Engineer: The target is small ribosomal subunit protein bS6 from a Eubacteriaceae bacterium: MKAYETIFVLTPTSEEARIKEYIERISEIITSGGGSITEVNEWGKKRLAYEIAKKYKEGYFVLITFTADAKVLQELTRVYGITEDVLRHIIVEKQS

The starting nanobody, numbered sequentially, is: QVQLQESGGGLVQAGGSLRLSCAASGRISSNADYAWFRQTPGKEREFVAAIFSDGDMALYADSVKGRLTISRGNAKNTVSLQMNVLKPDDTAVYYCAAIDEIGGELRTYWGQGTQVTVSS

Predicted complex (target, then binder):
């Protein structure tokens, strides 16, 4: 188990209920895989430096700090990649 | 294999500017994302800014919004952090991180850090 931080960006048109559903989904992937959530921070809508998909100038930012192993990271990356509402994501190991 | 080298830190007066640079060497993909973190003694490392490989989208922590700008250099494996209107609270060691995915495996690389000291 190692400590990670992930930031993901949702479309700005996502409703509050949809945002909470997705946060819960990401959290469940982490916890069901044996990890643990340290902190969830919703940073909210923020202006992007450049347009994404030539349409979005804002995004809804969520930061999650957690512990996990490699299997959890692979599943997170897979889920981020197939989810239409996720514009971008980053996962960073906090200490190497 | 992959090494990150920060440069550009130093001592500056409040209100001044610095430009930090980070160069990645070794086997790193052109799709790697880059981030800056900073750390003051006795505190955990805090996120400052990130730049994504696709479209050079940038993300900033609220504490630095409007004063710091992350950008890519002319070389694909180089990023910069332009720091303007510096405040004493910006004093920290600044770390560059590269986040790469090779063969479906996440890898995070850290630099050794560069000291930024802002005096009043």
């Amino acid at each position: 188990m190692k400590a990670y931080e992930t930031i993901f960006v949702l479309t700005p048109t996502s409703e509050e209920a949809r945002i909470k559903e997705y946060i819960e989904r990401i959290s469940e992937i982490i916890t069901s895989g044996g990890g643990s959530i340290t902190e969830v921070n919703e940073w909210g809508k923020k202006r992007l430096a450049y347009e994404i998909a030539k349409k979005y100038k804002e995004g809804y930012f969520v930061l999650i700090t957690f512990t996990a192993d490699a299997k959890v990271l692979q599943e997170l990356t897979r889920v981020y990649g197939i989810t239409e509402d996720v514009l971008r994501h980053i996962i960073v190991e906090k200490q190497s | 294999q992959v090494q990150l080298q920060e440069s550009g830190g130093g001592l500056v007066q409040a209100g001044g500017s610095l430009r930090l640079s980070c160069a990645a060497s070794g086997r790193i993909s052109s799709n790697a994302d880059y981030a800056w973190f900073r750390q003051t003694p006795g505190k955990e490392r805090e996120f400052v800014a990130a730049i994504f490989s696709d479209g050079d989208m940038a993300l900033y922590a609220d504490s630095v919004k409007g004063r710091l700008t992350i950008s890519r250099g002319n070389a694909k494996n180089t990023v910069s952090l332009q720091m303007n209107v510096l405040k004493p609270d910006d004093t920290a060691v600044y770390y560059c991180a590269a986040i790469d995915e090779i063969g479906g495996e996440l890898r995070t690389y850290w630099g050794q850090g560069t000291q930024v000291t802002v005096s009043s």

Analyst: All structures and outcomes here are computed predictions, not measurements.

Engineer: Would mutating the binder's phenylalanine 52 to isoleucine and threonine 108 to lysine weaken binding?

Analyst: Yes, greatly, in the prediction. Originally, Phe52 in CDR2 rests on target Arg88, His89 and Ile90, and Thr108 in CDR3 hydrogen-bonds to target Glu93's backbone. The variant has no reliable pose, and either mutation could be responsible.

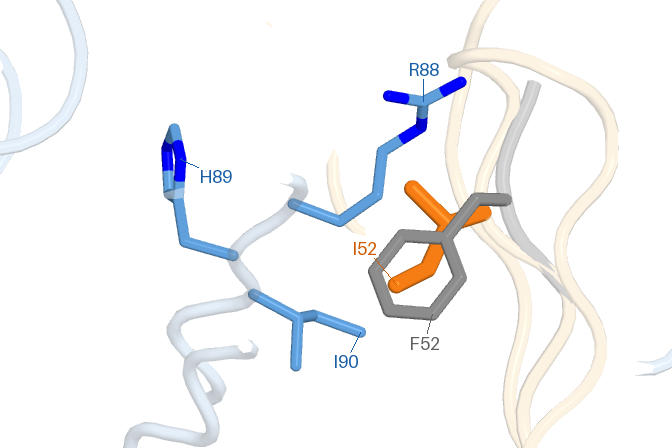
Phenylalanine 52 to isoleucine, overlaid on the earlier pose near Arg88, His89 and Ile90, with the old side chain gray, the new orange and target residues blue. The close-ups each come from a single predicted structure, whose polar contacts are dashed; some don't hold up in repeat predictions, and the text doesn't count them.

Engineer: Do aspartate 54 to leucine, leucine 59 to proline, glutamate 101 to serine and leucine 106 to phenylalanine make a weaker binder?

Analyst: Far weaker, as modelled, with no dependable pose. Leucine cannot keep Asp54's salt bridge to target Arg88, and proline may distort CDR2 where Leu59 meets target Ile7, Trp43 and Phe61.

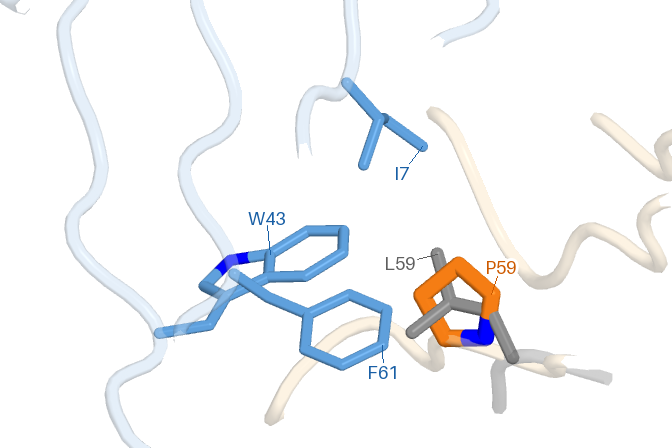
Leucine 59 to proline, with target Ile7, Trp43 and Phe61.

Engineer: Do aspartate 56 to valine and leucine 59 to glutamate reduce binding?

Analyst: Yes, predicted binding falls, and the pose is uncertain. Asp56 has no stable contact to lose, so I suspect the charge placed against Leu59's hydrophobic partners.

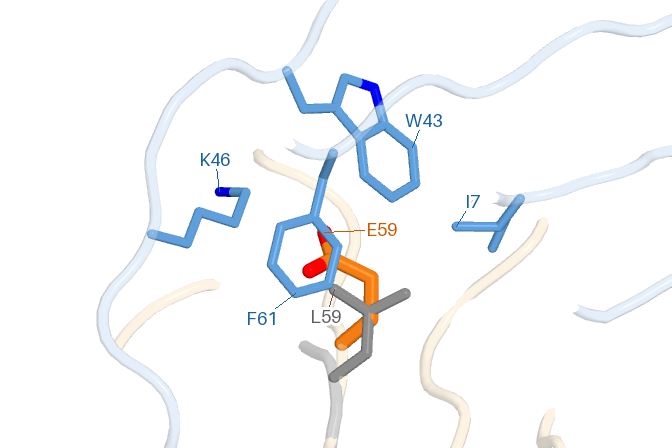
Leucine 59 to glutamate, with target Ile7, Trp43, Lys46 and Phe61.

Engineer: Would aspartate 54 to tyrosine, leucine 59 to phenylalanine, glycine 104 to methionine and leucine 106 to isoleucine bind less well?

Analyst: Yes, less well by prediction, with no trustworthy pose. The salt-bridging acid goes, and Leu106's fit against target Leu73 and Ile91 may change, but the effects are inseparable.

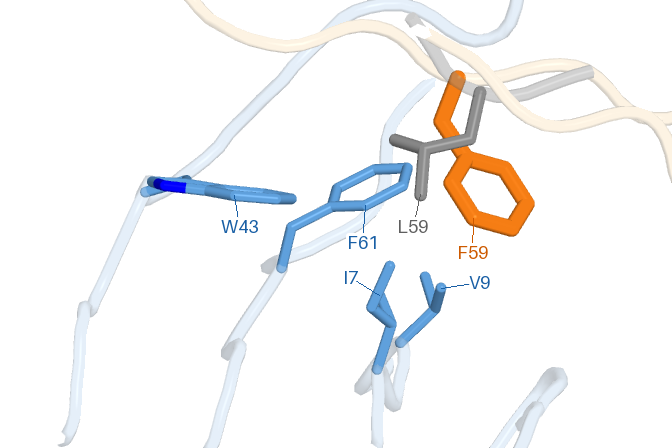
Leucine 59 to phenylalanine, with target Ile7, Val9, Trp43 and Phe61.

Engineer: Is the binder weaker with asparagine 31 to aspartate, phenylalanine 52 to leucine, methionine 57 to phenylalanine and alanine 58 to leucine?

Analyst: No, it is predicted to be stronger, and becomes the running best. In CDR2, Phe57 keeps methionine's contacts with target Leu48, Ile52 and Arg88 and adds Val9. Leu58 settles against target Ala49 and Tyr50, while Leu52 retains only Ile90. Asp31 in CDR1 makes no lasting contact. Fuller hydrophobic packing may explain the joint gain.

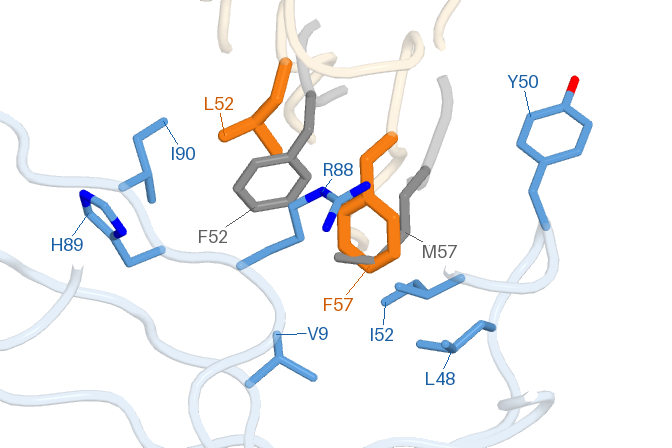
Methionine 57 to phenylalanine and phenylalanine 52 to leucine, with target Val9, Leu48, Ile52, Arg88 and Ile90.

Engineer: Is binding reduced by aspartate 54 to glutamate and glutamate 101 to tyrosine?

Analyst: No, modelled binding roughly holds, and the running best stays. Glu54 preserves the salt bridge to target Arg88. Tyr101 in CDR3 only grazes target Thr77, His89 and Ile91, where glutamate had no steady contact.

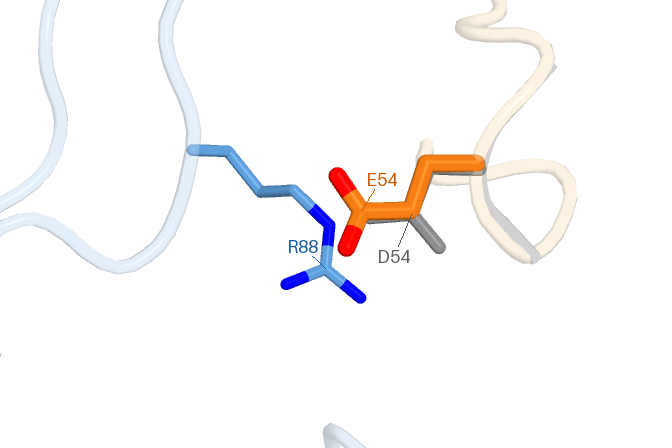
Aspartate 54 to glutamate, with target Arg88.

Engineer: Would leucine 59 to methionine with glutamate 101 to tyrosine bind less well than the running best?

Analyst: No, it is predicted to bind far better, and both mutations carry forward. Leu59 by now touches only target Phe61, whereas Met59 also reaches Ile7, His89 and Ile90. Tyr101 again contacts little, so I suspect flexible methionine fitting across the target's strands, though it never changes alone.

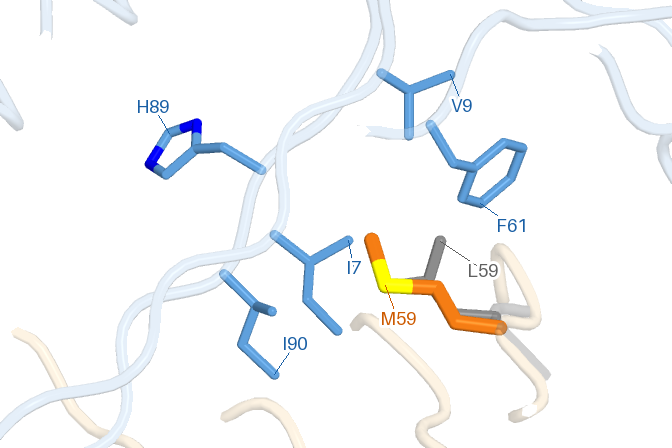
Leucine 59 to methionine, with target Ile7, Phe61, His89 and Ile90.

Engineer: Do aspartate 33 to asparagine, glycine 55 to asparagine, leucine 58 to phenylalanine and threonine 108 to proline make a weaker binder?

Analyst: Much weaker, by prediction, with no credible pose. The first three positions only brush the target. Proline has neither a hydroxyl nor a backbone NH, so it probably forfeits Thr108's hydrogen bond to target Glu93.

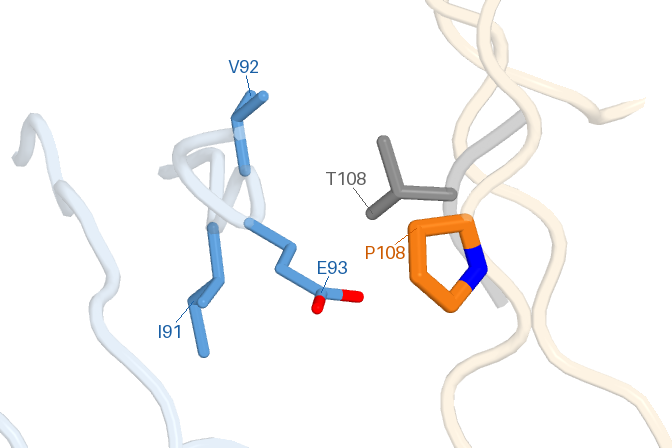
Threonine 108 to proline, with target Ile91, Val92 and Glu93.

Engineer: Do aspartate 33 to tyrosine, glycine 55 to valine, tyrosine 101 to isoleucine and leucine 106 to serine reduce binding?

Analyst: Yes, sharply in the model, leaving the pose unresolved. Small, polar serine is a poor substitute for Leu106 against target Tyr4 and Ile91, and valine may strain the loop at Gly55.

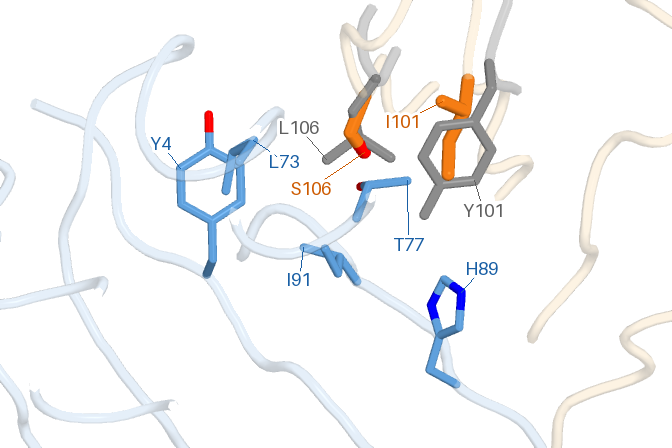
Leucine 106 to serine and tyrosine 101 to isoleucine, with target Tyr4, Leu73, Thr77, His89 and Ile91.

Engineer: Would a variant with phenylalanine 57 to leucine and threonine 108 to phenylalanine bind less well?

Analyst: Yes, far less well, the prediction says, and it finds no firm pose. Leucine may underfill Phe57's space among target Val9, Leu48, Ile52, Phe61 and Arg88, while position 108 loses its hydroxyl.

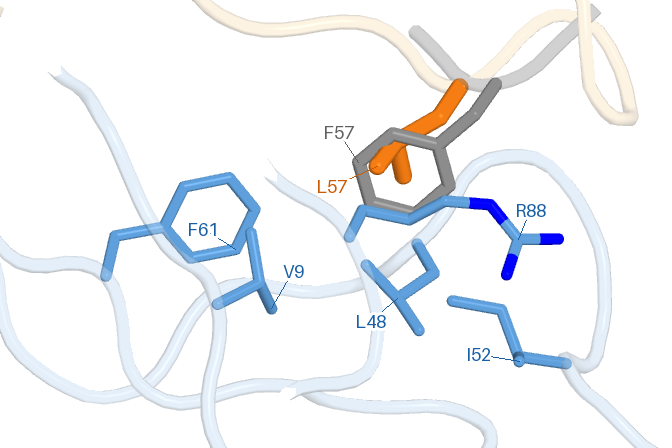
Phenylalanine 57 to leucine, with target Val9, Leu48, Ile52, Phe61 and Arg88.

Engineer: Do alanine 50 to lysine and phenylalanine 57 to tyrosine weaken the binder?

Analyst: Yes, severely, as computed, with no reliable placement. Lysine puts bulk and charge where Ala50 in CDR2 skims target Ile90, and tyrosine brings a hydroxyl into largely hydrophobic surroundings. Either could hurt.

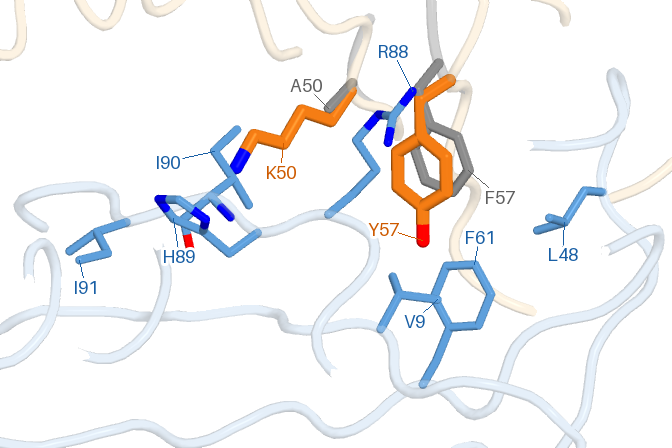
Phenylalanine 57 to tyrosine and alanine 50 to lysine, overlaid on the earlier pose near target Val9, Leu48, Phe61 and Ile90.

Engineer: Do isoleucine 99 to phenylalanine and tyrosine 101 to threonine reduce binding?

Analyst: Yes, the predicted drop is large. Phe99 in CDR3 still meets target Ile90 and Val92, but Thr101 loses tyrosine's light contacts. Binder Thr108's hydrogen bond and Phe37's contact with target Glu5 also vanish, despite gains elsewhere. The larger ring may shift the interface.

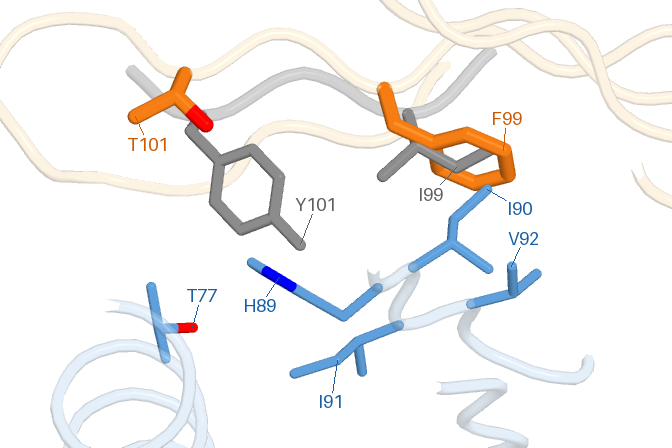
Isoleucine 99 to phenylalanine and tyrosine 101 to threonine, with target Thr77, His89, Ile90, Ile91 and Val92.

Engineer: Would aspartate 54 to tyrosine with leucine 58 to valine bind less well?

Analyst: Yes, it is expected to. Tyr54 still leans on target Arg88 but loses the salt bridge and backbone hydrogen bond. Val58 grazes target Ala49 just as leucine does, so the missing charge is the likelier cause.

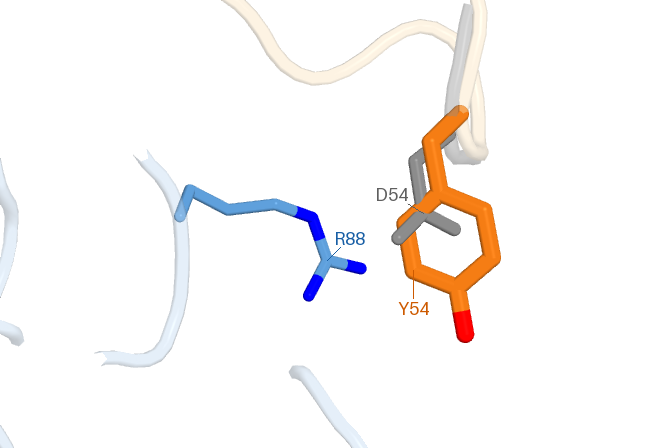
Aspartate 54 to tyrosine, with target Arg88.

Engineer: Is the binder weaker with leucine 52 to glutamate and methionine 59 to leucine?

Analyst: Yes, much weaker in the model, although Glu52 gains a salt bridge to target Arg88. Leu59 keeps target Ile7 and Phe61 but misses His89 and Ile90, and framework Arg45 loses its backbone hydrogen bond to target Lys94. The added charge pairing apparently cannot compensate.

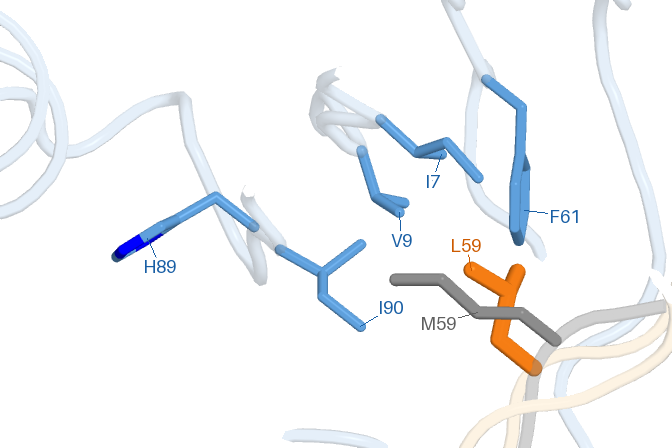
Methionine 59 to leucine, with target Ile7, Phe61, His89 and Ile90.

Engineer: Do phenylalanine 57 to tyrosine and isoleucine 99 to leucine reduce binding?

Analyst: Yes, heavily, by prediction, with no convincing pose. Both Tyr57 variants fare badly, casting suspicion on the hydroxyl, though leucine may also fit target Ile90 and Val92 less well.

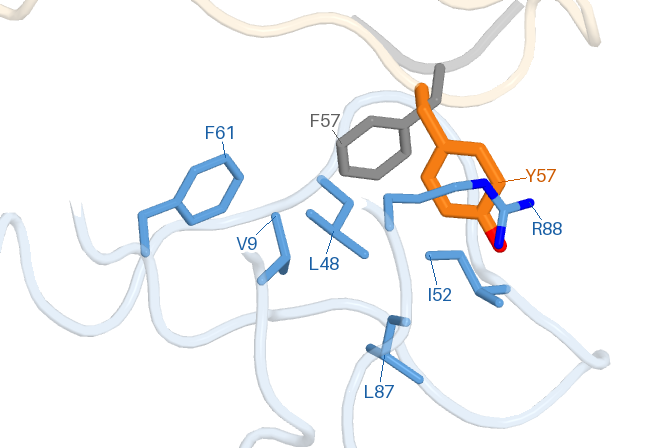
Phenylalanine 57 to tyrosine, overlaid on the earlier pose near target Val9, Leu48, Ile52, Phe61 and Arg88.

Engineer: Would aspartate 54 to glutamate with aspartate 100 to glutamate bind less well?

Analyst: No, it is predicted to bind better, and becomes the running best. Glu54 keeps the salt bridge to target Arg88 without the backbone hydrogen bond, and binder Leu52 regains target Ile90. Position 100 in CDR3 has no steady contact either way. The contacts do not clearly explain the gain.

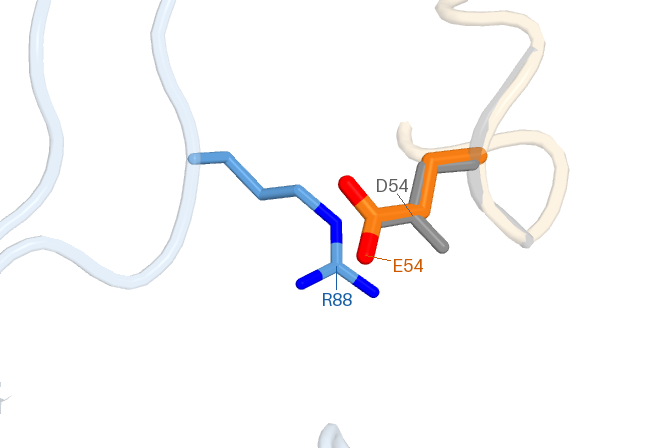
Aspartate 54 to glutamate, with target Arg88.

Engineer: Do leucine 106 to methionine and threonine 108 to isoleucine make a weaker binder?

Analyst: Yes, far weaker as modelled, with no dependable pose. Methionine may disturb Leu106's fit against target Tyr4, Leu73 and Ile91, and isoleucine keeps threonine's branching but lacks its hydroxyl.

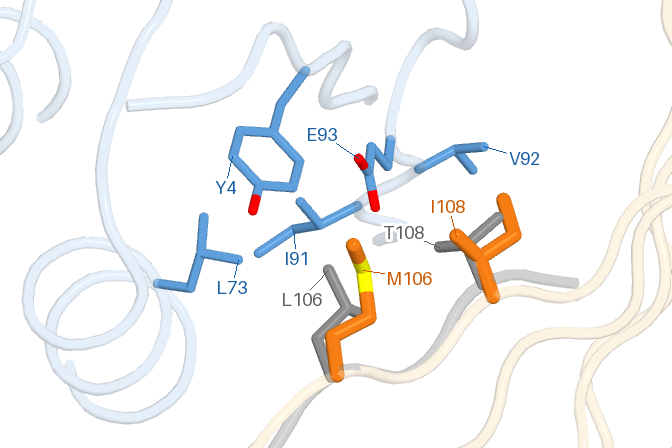
Leucine 106 to methionine and threonine 108 to isoleucine, with target Tyr4, Leu73, Ile91 and Glu93.

Engineer: Which design is best overall?

Analyst: The one carrying Asp31, Leu52, Glu54, Phe57, Leu58, Met59, Glu100 and Tyr101. It has a confident interface and is predicted to bind far better than the start: QVQLQESGGGLVQAGGSLRLSCAASGRISSDADYAWFRQTPGKEREFVAAILSEGDFLMYADSVKGRLTISRGNAKNTVSLQMNVLKPDDTAVYYCAAIEYIGGELRTYWGQGTQVTVSS

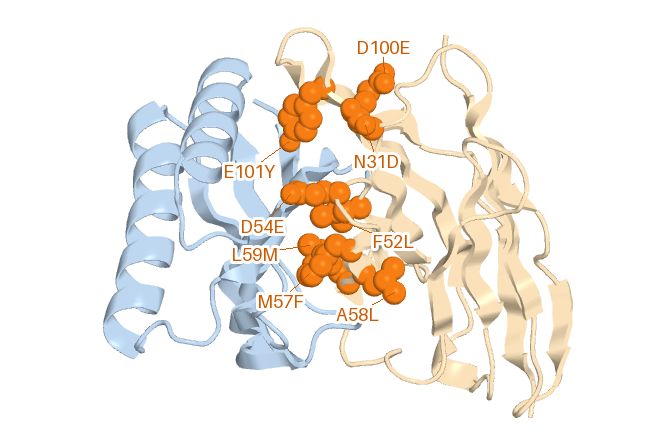
The final complex, with the target pale blue, the binder pale orange and the changed side chains as orange spheres.

Engineer: What does this target want from a binder?

Analyst: The predictions favor close hydrophobic packing across its strands: binder Phe57 among target Val9, Leu48, Ile52 and Phe61, Met59 on Ile7, Phe61 and Ile90, Leu52 and Ile99 on Ile90, and Leu106 on Tyr4, Leu73 and Ile91. Framework Phe37, Phe47 and Trp110 cover target Val92, Ile7 and Trp43.

For polar anchors, they favor an acid at binder position 54 facing target Arg88, Asp62 facing target Lys46, and Thr108 and Trp110 bonding to target Glu93's backbone.

They disfavor charge at binder positions 50, 52 or 59, tyrosine at 57, losing the acid at 54, and replacing Ile99, Leu106 or Thr108. Every variant combines mutations, so these single-position preferences remain inferences.